Mutating a minibinder against YheO

The target is the predicted transcriptional regulator YheO from Halanaerobiales, a protein with PAS and DNA-binding HTH domains.

Target sequence (possibly only part of the protein): MENRVLDKYKVLVEFLAEVLGENSEVVLHDVNDFENSIVAIENGHISGRKVGDSLTDLALNVLKDQEKLESDYLTNYTGKTFDGKELKSSTYFIKEDGEVLGMLCINIDVSDYIEARDLINSFIGNQKNIEEKEENQNFAENFTSSIEELIDSMIESSIGNSKIPPARMTAEEKKEITKKLDDRGVFLLKNSVSKVAKKLHTSDATIYRYLND

Starting binder sequence: MTERQRERLRRIEEIIEGLEEDLRALLREAAERRRAGRITEQQEAAFAMLERLLEVLIRIYKREAEEVRRAGQ

This is the structural model for those sequences.
């Protein structure tokens, strides 16, 4: 059964998909036709869905939350595809006379951001801080400096494990830390020699000498 | 496209170029160490993780650049 109110939103689906790009799925649901709820979709490759597909359990839960909260929209909640891909999802509720007729959903694939976060945490050894970083969801700011922060964090971790401040370290102690950082791949990264030299209160030439022994 | 959008795009493109240079340097360093027989098992694991991280970051920033270009149409 067609819903004429929802037909007006089909062009909006096309518009939003053009603005948001290929990593954002935009879906228009008819909430009164559970088995064939999707009436328009762009970038459906993200979830593998197409026009005529049904409401998901997540979409039903979002609709129940709207009824309880009586909101016009929900933003930035966690969604998942059938195959476990994590989405950052938002829904605008299309209403007529106070009744929800449809949902306009935006589902952003954040899998790359999650993978980058997990890789960075693995290098830092920061498994216990995963919950804190999830609360700070501004990935763009974090990624702008992540390679520099990664190098700094690995150096600070190695120095902290020695329990000797750099100003009091012997040459042999500095050489040991340098070798451990080399094993962890720090010196595979550009500009790492000068960063390590600075943190260990020594010169680039000394670091190169330690690495060549 | 606005001047603000053009400036944001230039910054993103600079980040992409820097990350691509970092990836090339990483690959070269790993290849040199392998040829010399100077790469440990721990360093191979670190290399694989760093390569993957740089690839993912490049993909993220390339997507953001595309989004800025679309917003400026």

All structures and binding outcomes here come from computation, and none has been measured.

1. The first mutant carries L50->F and L53->N. In the starting binder, which is the reference until a mutant outranks it, both leucines lie on the second helix. L50 rests against target F123, G185, L188 and L189, and L53 against target A116, L119 and I120. How does the pair of mutations fare?

Result: The mutant ranks far lower and is dropped. It cannot be placed reliably on the target, so its contacts are unknown. Asparagine facing a nonpolar patch is a plausible cause, since its amide would lack hydrogen-bond partners, but this mutant alone cannot separate the two mutations.

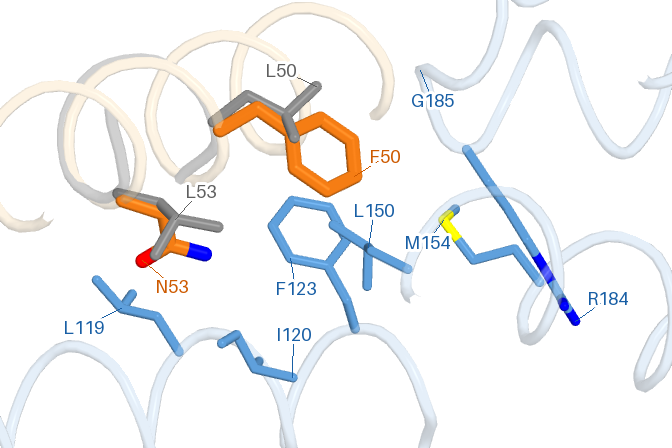
L50->F and L53->N overlaid on the earlier pose near target L119, I120 and F123, with old side chains gray, new ones orange and target residues blue. These views use one predicted model apiece and draw its polar contacts as dashes; the description keeps to bonds found in a majority of the models.

2. What happens with L50->F alone, replacing the binder leucine that touches target F123, G185, L188 and L189?

Result: The mutation is predicted to be helpful, and the mutant becomes the reference. F50 keeps target F123, G185 and L189, gives up L188, and reaches L150 and M154. Binder A25 also comes to rest on target K190. The larger ring probably fills this hydrophobic pocket more completely, which points to L53->N as the likely problem in the first mutant.

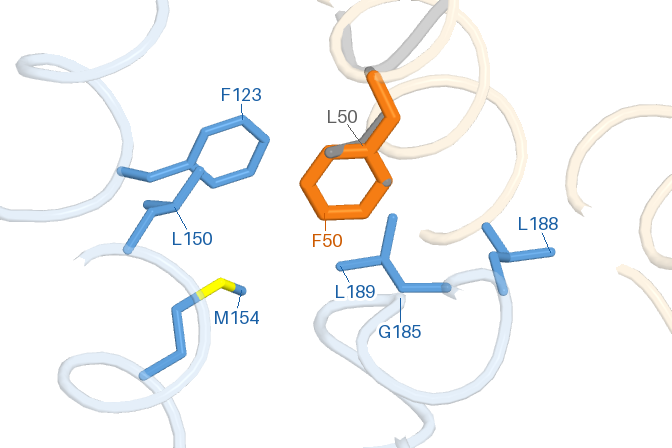
L50->F among target F123, L150, M154, G185, L188 and L189.

3. Binder E21, on the first helix, forms a salt bridge with target K190. What does E21->P do?

Result: It is predicted to be very harmful and is not kept. No dependable bound structure emerges. Proline removes the charge, but it also lacks the backbone NH that a helix needs, so distortion of the helix may be the greater cost.

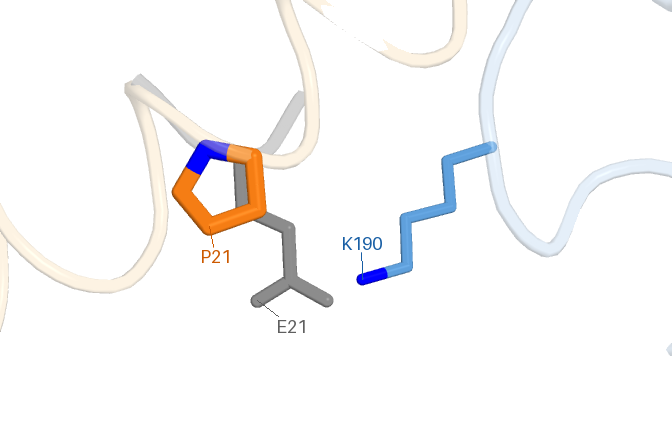
E21->P overlaid on the earlier pose beside target K190.

4. On the second helix, binder R59 pairs its positive charge with target D112. How does R59->F compare?

Result: This mutant ranks lower, so R59 stays. F59 lies against target D112 without a salt bridge, and binder R33 gains a hydrogen bond to the backbone of target F187. A nonpolar ring is probably a poor substitute for a cation next to a carboxylate.

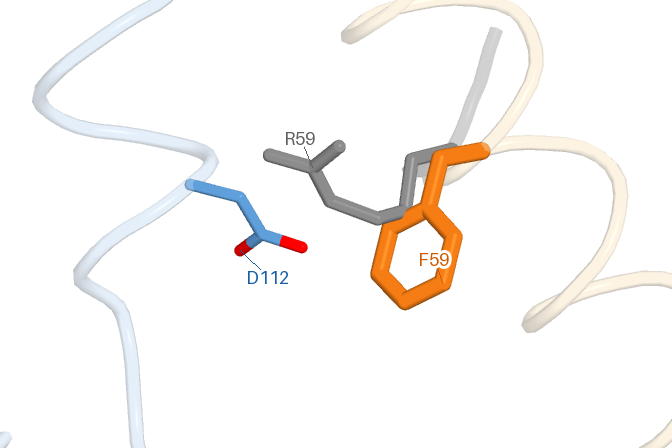
R59->F beside target D112.

5. Binder Y61, also on the second helix, touches target A140 and hydrogen-bonds to the backbone of target A140 and T144. What is the effect of Y61->W?

Result: The mutation is predicted to be harmless but no improvement, and the reference keeps Y61. W61 still touches target A140, while the hydrogen bonds disappear. Those bonds may contribute little, or the larger ring may make up for them.

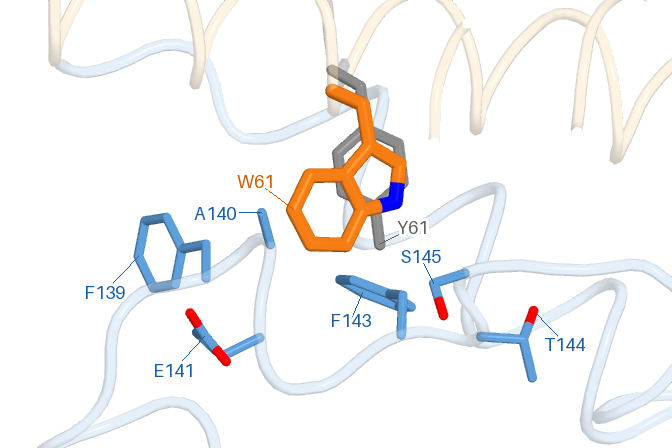
Y61->W near target A140, F143 and T144.

6. In the current reference, binder L54 on the second helix makes no consistent contact with the target. Does L54->I change the ranking?

Result: The mutant ranks higher and takes over as the reference. I54 sits against target I147, and binder Q42 gains contact with target D183. Leucine and isoleucine are the same size, so shape is the likely explanation: branching nearer the backbone may put nonpolar surface where I147 can meet it.

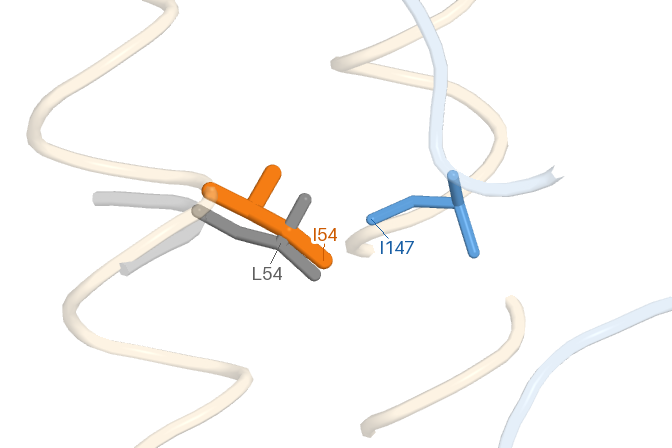
L54->I beside target I147.

7. Binder R33, on the first helix, hydrogen-bonds to the backbone of target F187 and leans on target L188. How does R33->F fare?

Result: The mutant ranks much lower and is discarded. F33 retains the contact with target L188 but cannot donate the hydrogen bond. Binder E21 also loses its salt bridge to target K190, and binder Q42 its contact with target D183. Arginine's polar tip may help hold this side of the binder in position.

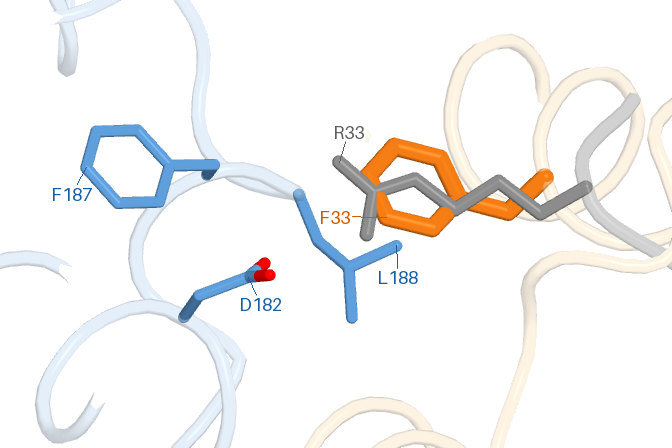
R33->F near target D182, F187 and L188.

8. Binder L26 presses on target L188 from the first helix. What follows from L26->I?

Result: The mutation is predicted to be harmful, and L26 remains. I26 meets target L189 instead of L188, and the salt bridge from binder E21 to target K190 is lost. The different branching may shift how the helix sits against the target.

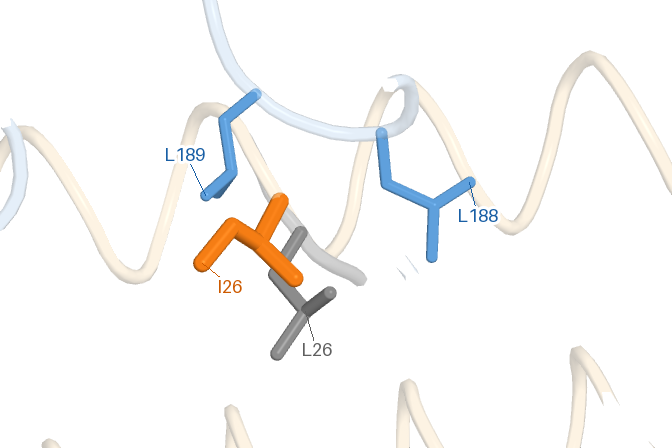
L26->I beside target L188 and L189.

9. L26->M gives the same binder position, where leucine touches target L188, an unbranched side chain. Where does this mutant rank?

Result: It ranks lower than the reference and is set aside. M26 reaches both target L188 and L189, so the contacts alone do not explain the decline. Taken with the isoleucine mutant, this suggests that the site prefers leucine's particular shape.

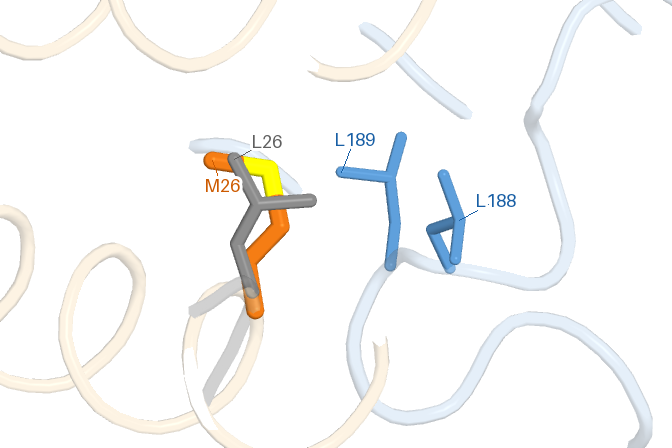
L26->M beside target L188 and L189.

10. Binder R59 lies along target D112 and forms a salt bridge with it. What does R59->D do?

Result: This mutation is predicted to be harmful, leaving the reference unchanged. D59 hardly reaches target D112, and it brings a negative charge to an acidic surface. Phenylalanine and aspartate both forfeit the salt bridge, which is probably why both fall short of arginine.

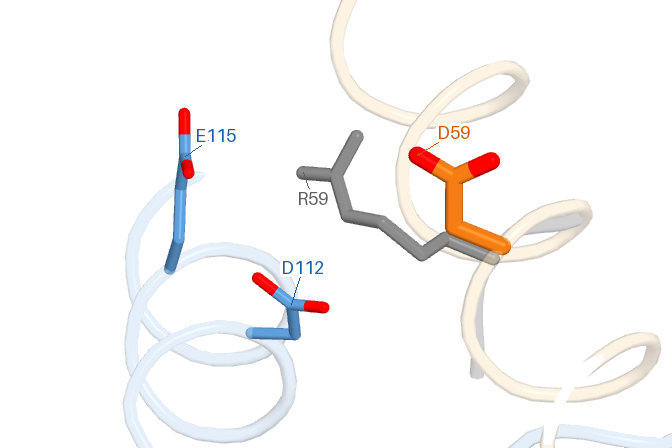
R59->D near target D112 and E115.

11. This mutant combines E21->R and R63->E. Binder E21 pairs with target K190, while binder R63, on the second helix, pairs with target D112 and touches target N23. How does reversing both charges turn out?

Result: The mutant ranks far lower and is not carried forward. R21 puts a positive charge close to target K190, and E63 only grazes target N23, with no bridge to D112. Binder M49 also loses contact with target L119. Mismatched charges are the likely cause, though the share of each mutation is unknown.

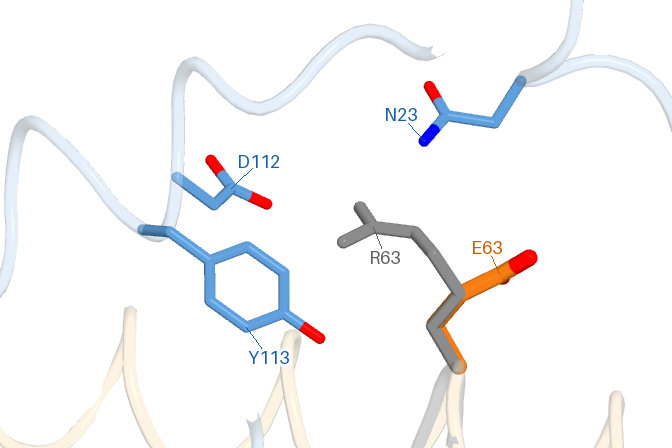
R63->E near target N23, D112 and Y113.

12. Here E21->D comes with M49->L. Binder E21 bridges to target K190, and binder M49, on the second helix, covers target L119 and F123. What is the combined effect?

Result: The pair is predicted to be helpful, and both mutations enter the reference. D21 stays negative but makes only marginal contact with target K190, while L49 keeps target L119 and F123. Binder E64 gains a hydrogen bond to target Y113. Leucine's lower flexibility might help, but neither mutation can be credited alone. A firm salt bridge at binder position 21 appears not to be essential.

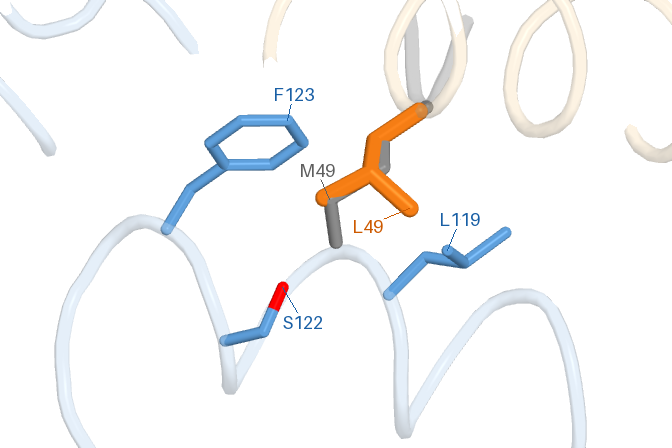
M49->L near target L119, S122 and F123.

13. Binder V56, on the second helix, sits against target D112 and E115. Does V56->I make a difference?

Result: The ranking is essentially unchanged, so V56 is retained. I56 touches the same target residues. Its extra carbon seems to be accommodated without finding anything new to grip.

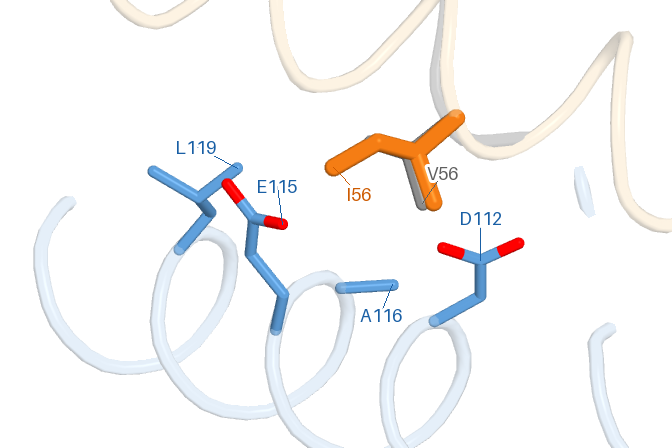
V56->I near target D112, E115, A116 and L119.

14. Binder R63 touches target N23 and forms a salt bridge with target D112. How does R63->K compare?

Result: The mutation is predicted to be harmless, with no gain, and the reference keeps R63. K63 preserves the bridge to target D112 but leaves N23, and the hydrogen bond from binder E64 to target Y113 disappears. The positive charge probably matters more here than either lost contact.

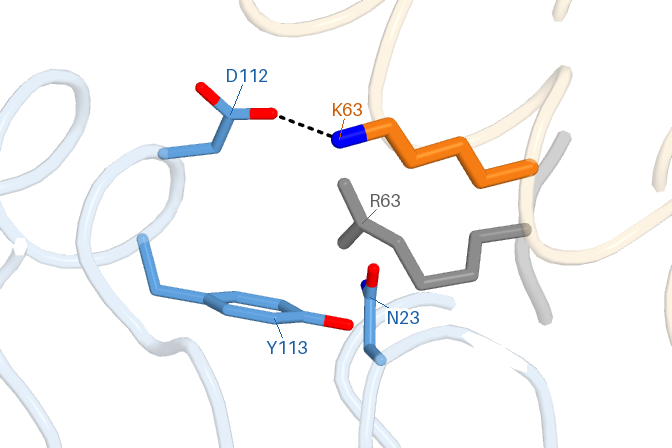
R63->K near target N23, D112 and Y113.

15. Binder E29, on the first helix, lies against target L188. What does E29->N do?

Result: The mutant ranks higher and becomes the reference. N29 still touches target L188 and now hydrogen-bonds to its backbone, while binder R33 loses contact with that leucine. Unlike a glutamate carboxylate, asparagine's amide can donate a hydrogen bond, which probably suits this stretch of target backbone.

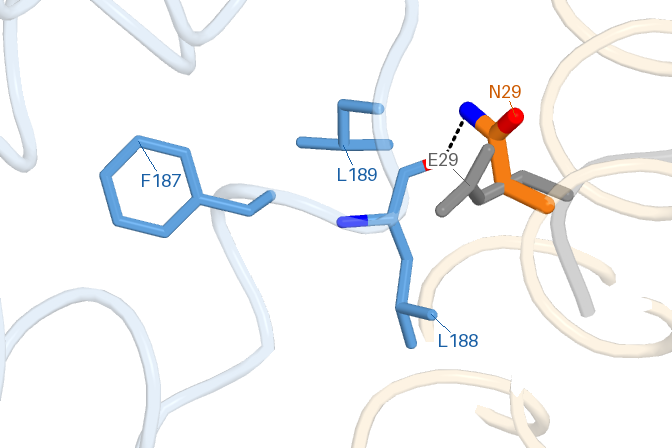
E29->N beside target F187, L188 and L189.

This last reference is the best design overall. It carries E21->D, E29->N, M49->L, L50->F and L54->I, and ranks far higher than the starting binder. Its interface is predicted with confidence, and in this model binder D21 does form a salt bridge with target K190.

Final binder sequence: MTERQRERLRRIEEIIEGLEDDLRALLRNAAERRRAGRITEQQEAAFALFERLIEVLIRIYKREAEEVRRAGQ

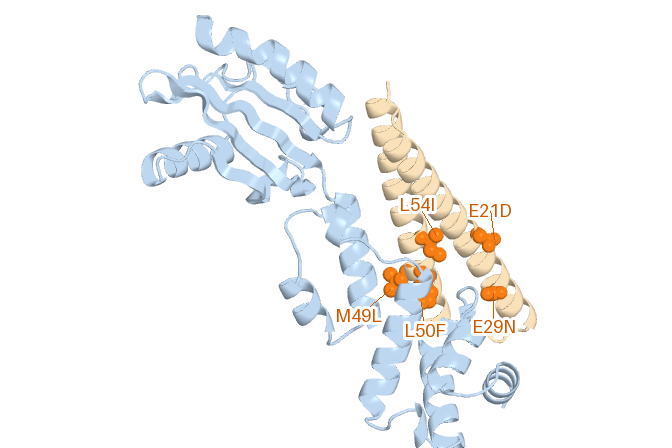
The whole final complex, with the target pale blue, the binder pale orange and side chains that differ from the start as orange spheres.

The predictions favor a hydrophobic core on the binder's second helix. An aromatic F50 fills the pocket formed by target F123, L150, M154, G185 and L189, and I54 meets target I147. Binder L49 and L53 cover the patch around target L119, where a polar residue at binder position 53 looks best avoided. Binder positions 56 and 61 tolerate the slightly larger side chains tried, without benefit.

Around that core, the predictions favor complementary charges. Target D112 is best faced by arginine at binder position 59 and arginine or lysine at 63, and target K190 by an acidic residue at binder position 21. Along the first helix, they favor L26 against target L188, N29 to bond with that residue's backbone, and R33, which pairs with target D182 in the final model. They disfavor charge reversals at these salt bridges, phenylalanine in place of binder R33 or R59, isoleucine or methionine at binder position 26, and proline at binder position 21.